# A minibinder meets a DUF6932 family protein

Our target is a DUF6932 family protein from Micrococcaceae.

Target sequence: MLLPKLNAEGFLAPESSPYPATMEEIKELFVDQAPYQQRRAMIYRALHLFIDIVWETIPEARFWINGGFTTHKNWAAPEDADVVAIVPIKKLKLCLADSMLPLSTLQHVTAAQPNAQTLKLHPFGGLLDTFFIPDMPAQLRTWDDTWSKVKGPDRKIIAGKRKGYLEVTP

Starting binder: MQSNEEIFEEMIEVARALLIKLRRRLERGDDERAREMLKKLEKLLKKMEKGYEKGDEMDDDDFSELFKIFNKIKL

Here is the predicted structure of the unmutated complex.
Amino acid sequence: MLLPKLNAEGFLAPESSPYPATMEEIKELFVDQAPYQQRRAMIYRALHLFIDIVWETIPEARFWINGGFTTHKNWAAPEDADVVAIVPIKKLKLCLADSMLPLSTLQHVTAAQPNAQTLKLHPFGGLLDTFFIPDMPAQLRTWDDTWSKVKGPDRKIIAGKRKGYLEVTP
Amino acid sequence: MQSNEEIFEEMIEVARALLIKLRRRLERGDDERAREMLKKLEKLLKKMEKGYEKGDEMDDDDFSELFKIFNKIKL
């Protein structure tokens, strides 16, 4: 396994982030060796399927994977994994196609009377929170800065604390 | 990557596609947040089109705003 050991807090260290990883390495570290294996296995299967579906249309896409799933936090099971698909700018319009829509986290779902449950819907039964961005330096810098931040149990950013996240490539 | 002009042109095409999808969403039902996003997108697209016509490079802040909208209104 090429992924490093997690630090004492259960995080990937920030200095070498994003960490290149295969799906098998992700399964080993964040499902097989992690707490809450049943929930994590469901998230892993959704993530694998999401990546496979995106690659059918955009085979050169890369993925950054983050969130509580990419930690060994033990006070609660992760609800989902955060994943951003990084796509070539020339193929970005494919992400707007009707066939790609079910893969996306939706905000303001078009219900006649929106409520808390329809304000934001995560795909794959809530197992993933998904985004699509172009493979461009300014976008990558923005997402790297945001995704290196650590949130505490209250979901608030902990000042000065950083962590790493994962990259999956074709 | 290709020239800055080609990148800018692609982004204008993406913004136009988003505008169409957002307008279709508002035809199905009135939504204050969707109307706010429509106004922002229309203003952004107009600014981008003016910049492109002048031969300017695309502003990084405008690019970031476009993708915030892109990821919020994908249907």
């Amino acid at each position: 396994m090429l992924l490093p050991k997690l630090n004492a807090e259960g995080f990937l260290a920030p200095e070498s982030s994003p960490y290149p990883a295969t799906m098998e390495e992700i399964k080993e570290l964040f499902v097989d060796q992690a707490p809450y294996q049943q929930r994590r296995a469901m998230i892993y299967r959704a993530l694998h399927l999401f990546i496979d579906i995106v690659w059918e249309t955009i085979p050169e896409a890369r993925f950054w994977i983050n969130g509580g799933f990419t930690t060994h936090k033990n006070w609660a099971a992760p609800e989902d994994a955060d994943v951003v698909a990084i796509v070539p700018i020339k193929k970005l319009k494919l992400c707007l196609a009707d066939s790609m829509l079910p893969l996306s986290t939706l905000q303001h779902v078009t219900a006649a009377q929106p409520n808390a449950q329809t304000l934001k819907l995560h795909p794959f039964g809530g197992l993933l929170d998904t985004f699509f961005i172009p493979d461009m330096p300014a976008q990558l810098r923005t997402w790297d800065d945001t995704w290196s931040k650590v949130k505490g149990p209250d979901r608030k950013i902990i000042a000065g604390k950083r962590k790493g996240y994962l990259e999956v490539t074709p | 990557m290709q020239s800055n002009e080609e990148i800018f042109e692609e982004m204008i095409e993406v913004a136009r596609a988003l505008l169409i999808k957002l307008r279709r969403r508002l035809e199905r039902g009135d939504d204050e947040r969707a109307r706010e996003m429509l106004k922002k997108l229309e203003k952004l697209l107009k600014k981008m089109e003016k910049g492109y016509e002048k031969g300017d490079e695309m502003d990084d802040d405008d690019f970031s705003e476009l993708f915030k909208i892109f990821n919020k209104i994908k249907l």

The structures and binding effects we discuss are all computed predictions, not measurements.

## Along the binder's helices

We begin with a mutant combining Ile7Val, Glu13Met, Phe70Asn and Asn71Met, and it is predicted to bind worse. Neither it nor the starting binder can be placed reliably on the target, so contacts cannot tell us why. The start remains the current lead.

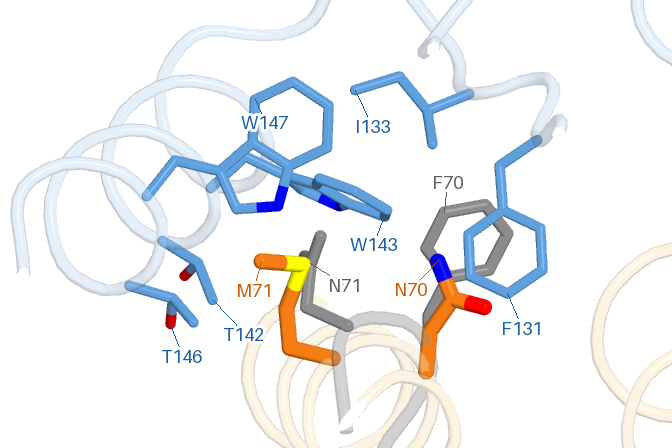
Asn71Met and Phe70Asn near target Phe131, Ile133 and Trp143, with the old binder laid onto the new pose, old side chains gray, new ones orange and target residues blue. These views use one predicted model apiece and draw its polar contacts as dashes; some don't hold up in repeat predictions, and the text doesn't count them.

What about Asn71His alone, in helix 3? Predicted binding is about the same. The binder's position is still uncertain, and we set this mutant aside.

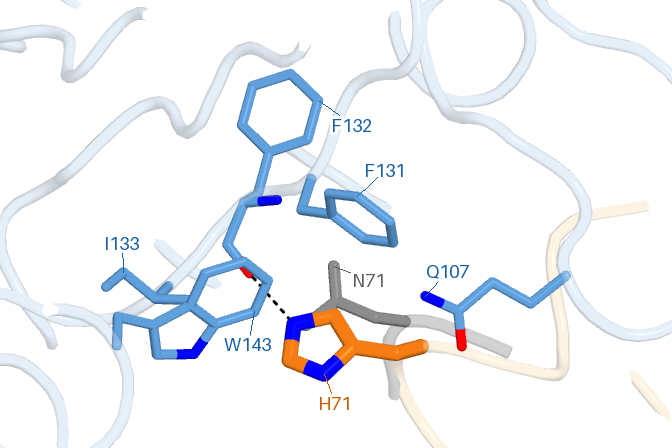
Asn71His with target Gln107, Phe131, Phe132, Ile133 and Trp143.

Arg28Lys, in helix 1, leaves the modelled interaction essentially unchanged. One positive side chain replaces another, with no dependable pose to interpret, so we stay with the start.

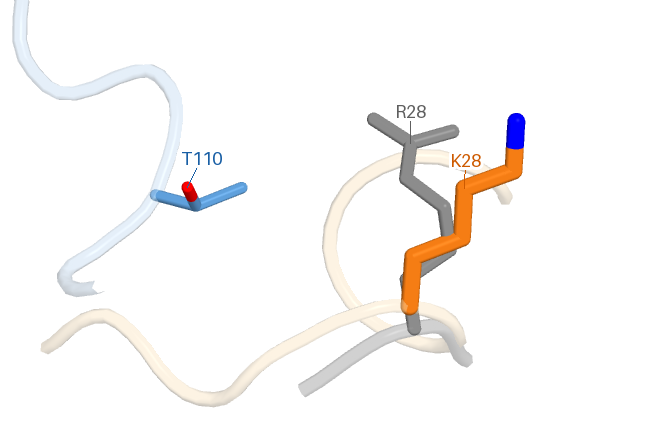
Arg28Lys beside target Thr110.

Now take Gln2Met, Arg33Phe, Phe63Leu and Asn71His together. This mutant is predicted to bind better and becomes the current lead, with a pose we can read. Binder Met2 rests against target Ile89 and Lys90, and binder Leu63 against target Met136. Binder His71 lies on target Phe131 and hydrogen-bonds to the backbone of its neighbor Phe132, while binder Phe33 has no consistent partner. The nonpolar contacts may help seat the binder, but we cannot credit any one substitution. Remember that Asn71His alone makes no clear difference.

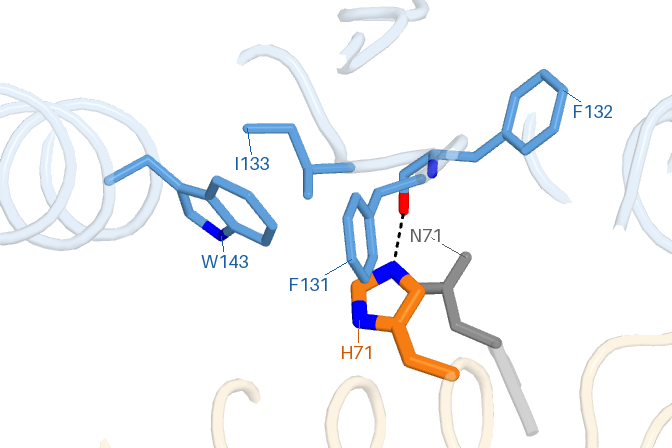
Asn71His among target Phe131, Phe132, Ile133 and Trp143.

## Helix 1 and the target around Leu96

Ala17Ile is predicted to strengthen binding greatly. Alanine only grazes target Leu96, whereas isoleucine settles against it, and binder Phe70 gains contact with target Leu92. The larger, branched side chain probably fills space beside these leucines and shields them from water. We carry Ile17 forward.

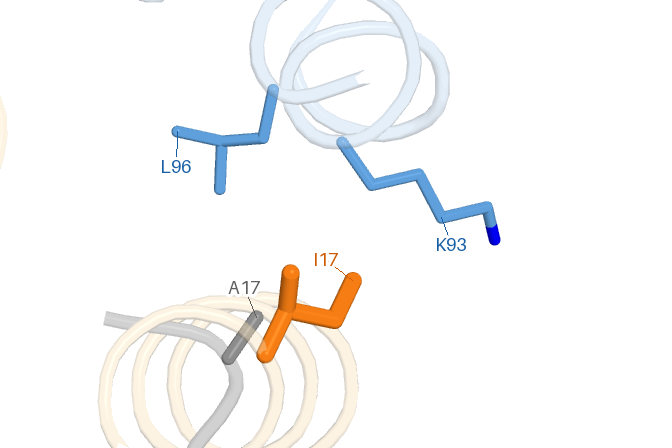
Ala17Ile beside target Lys93 and Leu96.

With Arg24Phe, further along the same helix, the modelled interaction gets much weaker. Neither side chain touches the target consistently, so the contacts do not explain this. Perhaps positive charge is useful near target Asp98, but that is a guess. We keep arginine.

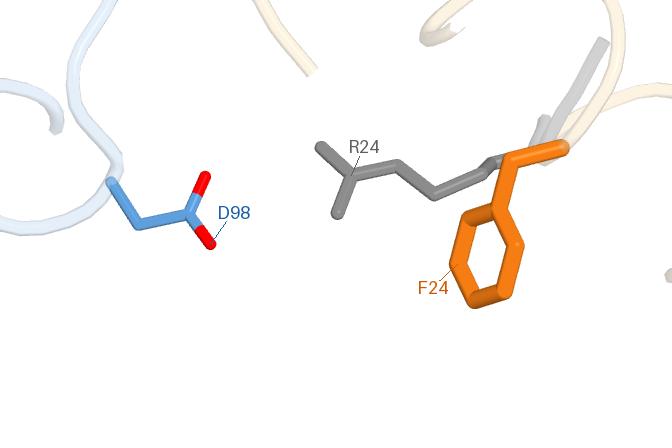
Arg24Phe with target Asp98.

## Helix 3 and the binder's tail

Lys74Arg, in the tail, is predicted to weaken binding. Both side chains lean on target Leu106, and the differences appear elsewhere. Binder Ile7 and Met11 gain nonpolar contacts, but binder Glu10 loses its salt bridge to target Lys93, binder Arg25 its hydrogen bond to target His108, and binder Phe67 its contact with target Gln139. Arginine's broader tip may shift the whole binder, even though the charge is conserved. Lysine stays.

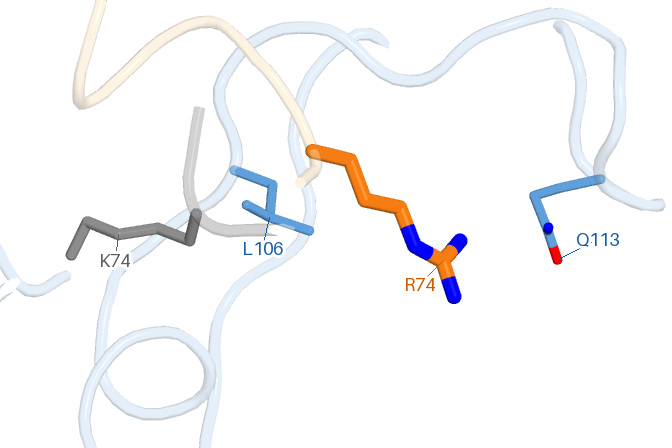
Lys74Arg near target Leu106 and Gln113, with the old binder laid onto the new pose.

Next, Ser64Thr makes no appreciable difference to predicted binding. Serine just brushes target Gln139, and threonine forms a hydrogen bond with it. Such a bond may merely replace one with water, which would explain the lack of benefit. We retain serine.

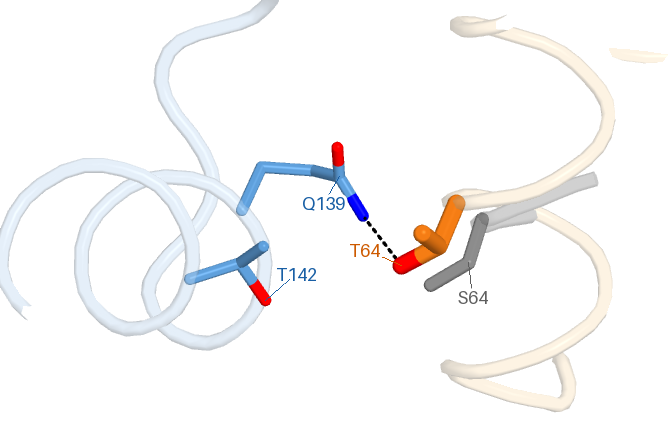
Ser64Thr beside target Gln139 and Thr142.

One helical turn along comes Phe67Met, and the modelled interaction gets much stronger. Methionine meets the same target residues as phenylalanine: Leu92, Pro134 and Gln139. But look around it. Binder Met11 now reaches target Leu92, binder Leu63 reaches target Gln139, and binder Asp60 forms a salt bridge with target Arg141. A flexible chain may let the surfaces fit together better than a rigid ring does. This is now the current lead.

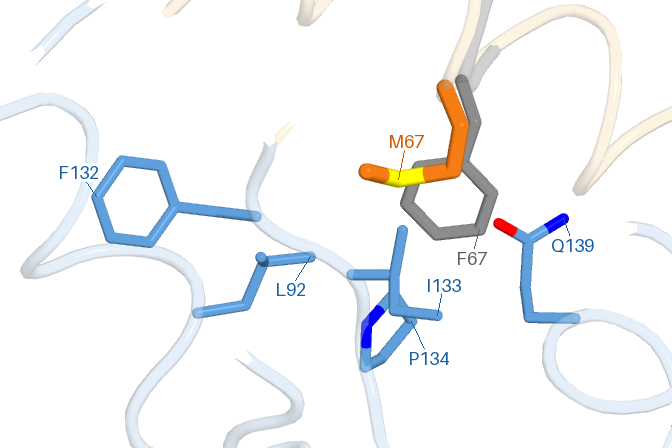
Phe67Met among target Leu92, Phe132, Ile133, Pro134 and Gln139.

## Around target His108, Met136 and Leu92

The Arg25Tyr mutant is predicted to bind worse. Arginine donates a hydrogen bond to the backbone of target His108, while tyrosine finds no lasting contact. Binder His71 also loses its backbone hydrogen bond to target Gln107, and binder Leu75 leaves target Leu101 and Val109. Arginine's long reach plausibly holds the binder against this target loop, and we keep it.

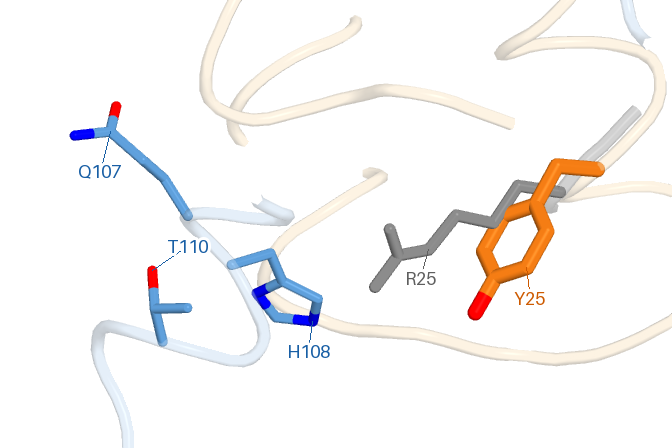
Arg25Tyr near target Gln107, His108 and Thr110.

Back on helix 3, Leu63Ala is predicted to weaken binding. Leucine lies against target Met136 and Gln139, which alanine scarcely reaches. New contacts form elsewhere, but the salt bridge to target Arg141 and the hydrogen bond to target Gln107 disappear. A methyl group seems too small to cover this surface, so leucine remains.

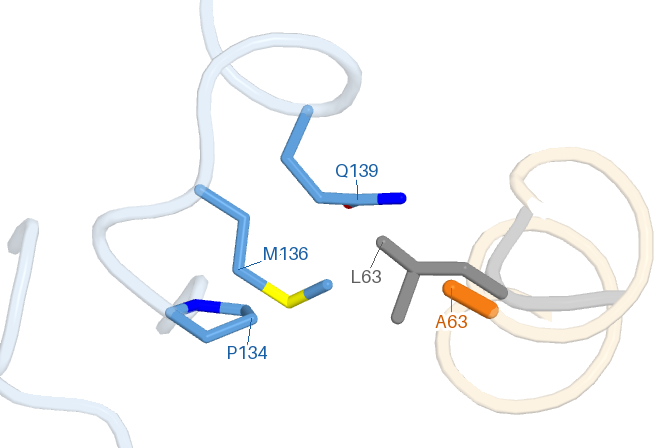
Leu63Ala with target Pro134, Met136 and Gln139.

Consider Met2Thr, Met11Glu, Arg25Leu and Phe70Leu together: the modelled interaction gets far weaker. Position 2 lets go of target Ile89, positions 11 and 70 both leave target Leu92, and position 70 also leaves target Phe132. Leucine at 25 cannot make arginine's hydrogen bond. Thinner nonpolar packing is a likely contributor, though we cannot divide the blame. The current lead stands.

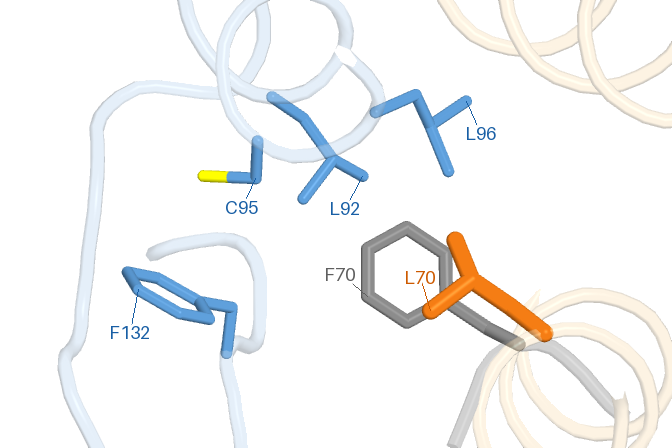
Phe70Leu among target Leu92, Cys95, Leu96 and Phe132.

## Beside target Phe131 and Gln107

With His71Ser, predicted binding holds about level. Serine gives up histidine's contact with target Phe131 and its hydrogen bond to target Phe132, but the bond from the binder's backbone to target Gln107 survives. The ring therefore looks dispensable in the current lead, although with nothing gained we leave it in place.

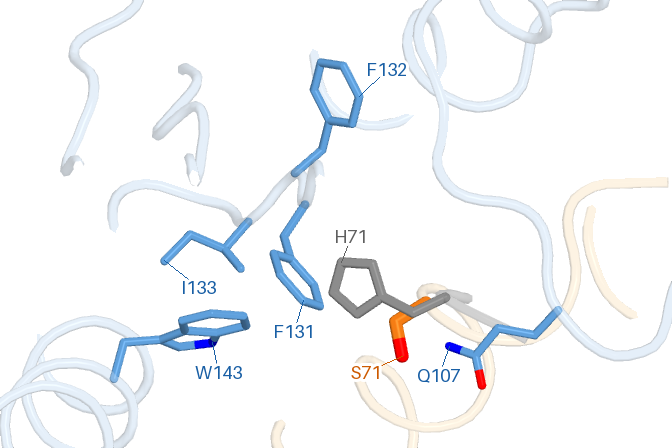
His71Ser with target Gln107, Phe131, Phe132, Ile133 and Trp143.

Next door, the Lys72Glu mutant is predicted to bind about as well as the current lead. Lysine skims target Gln107, while glutamate rests on target His108. Tolerating a charge reversal suggests that this position contributes little. We continue with lysine.

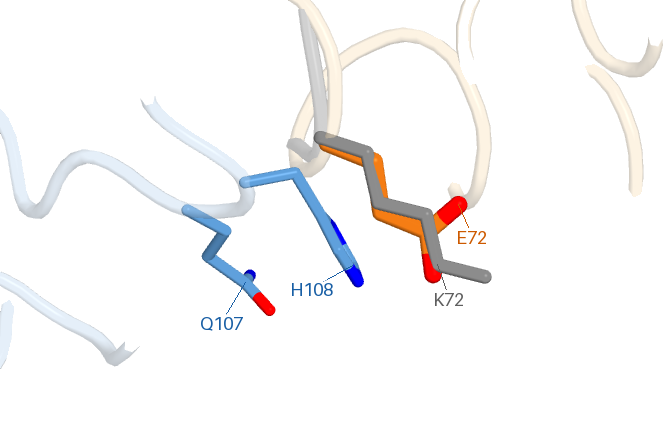
Lys72Glu beside target Gln107 and His108.

## The target's leucines and the neighboring loop

Combine Leu18Asp, Arg25Tyr, Phe70Pro and Lys74Phe, and the mutant is predicted to bind far worse. Binder Asp18 hardly meets target Leu96, where leucine fits, and binder Pro70 keeps that partner but loses target Leu92 and Phe132. Binder Phe74 holds target Leu106 but not Ser104, and the hydrogen bond from position 25 is gone. Charge beside a nonpolar patch and proline within a helix are both plausible costs, but only Arg25Tyr has been seen to hurt on its own. We adopt none of them.

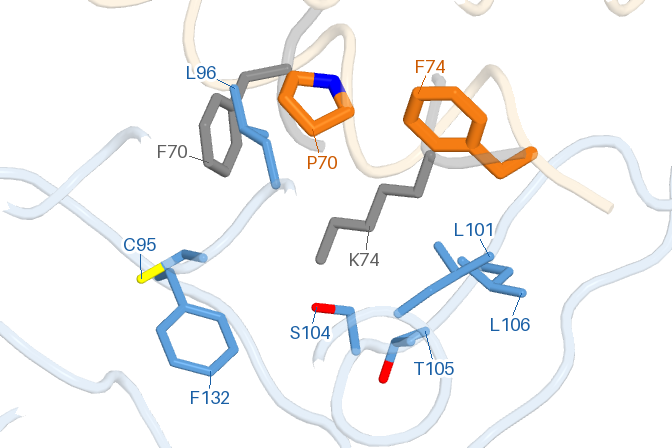
Lys74Phe and Phe70Pro near target Leu96, Ser104, Leu106 and Phe132.

Together, Met11Lys, Asp31Ile, Phe33Ala and Ile73Leu are predicted to weaken binding sharply. Position 11 loses target Leu92. Binder Phe33 lies against target His108 in the current lead, and alanine gives that up, while positions 31 and 73 lose their faint contacts. Gains elsewhere, including a salt bridge from binder Arg24 to target Asp98, apparently do not compensate. Lost packing may be responsible, but no substitution is isolated, and the current lead is unchanged.

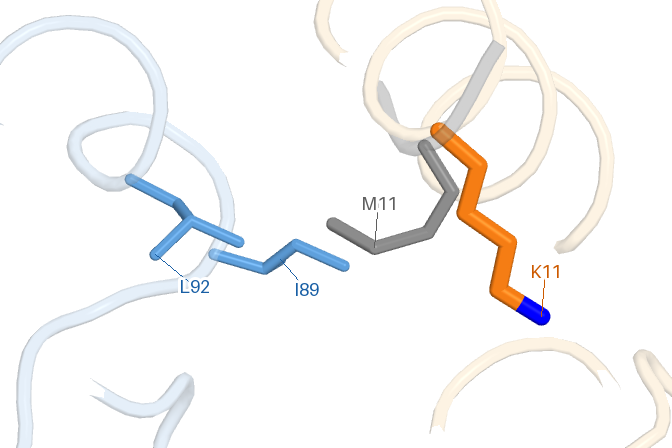
Met11Lys beside target Ile89 and Leu92.

## The whole interface

Our best design is the Phe67Met mutant, which also carries Gln2Met, Ala17Ile, Arg33Phe, Phe63Leu and Asn71His. It is predicted to bind far better than the start, with a confidently modelled interface.

Final binder: MMSNEEIFEEMIEVARILLIKLRRRLERGDDEFAREMLKKLEKLLKKMEKGYEKGDEMDDDDLSELMKIFHKIKL

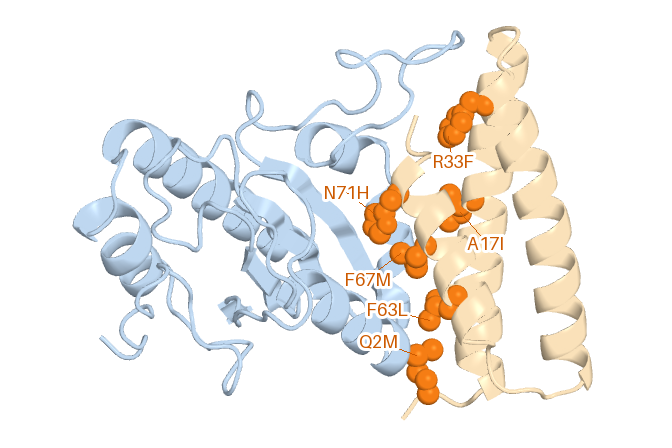
The final complex, with the target pale blue, the binder pale orange and side chains that differ from the start as orange spheres.

So what does this target want? The predictions favor well-fitted nonpolar side chains over its Leu92, Leu96, Pro134 and Met136. On the binder, the clearest evidence supports branched isoleucine at 17, flexible methionine at 67 and leucine rather than alanine at 63. Binder Met2, Met11, Leu18 and Phe70 extend the nonpolar contact, though their substitutions come only in groups.

Around this patch, the predictions favor arginine at 25, reaching the backbone of target His108, along with arginine at 24 and lysine at 74. The model also pairs binder Glu10 and Glu13 with target Lys93, binder Lys21 with target Asp98, and binder Asp60 with target Arg141, although none of these salt bridges is tested alone. Binder position 71 tolerates serine, and 72 tolerates glutamate.

The predictions argue against phenylalanine at 24, tyrosine at 25, arginine at 74 and trimming position 63 to alanine. More tentatively, they disfavor charge at 11 or 18 and removing the aromatic ring at 70.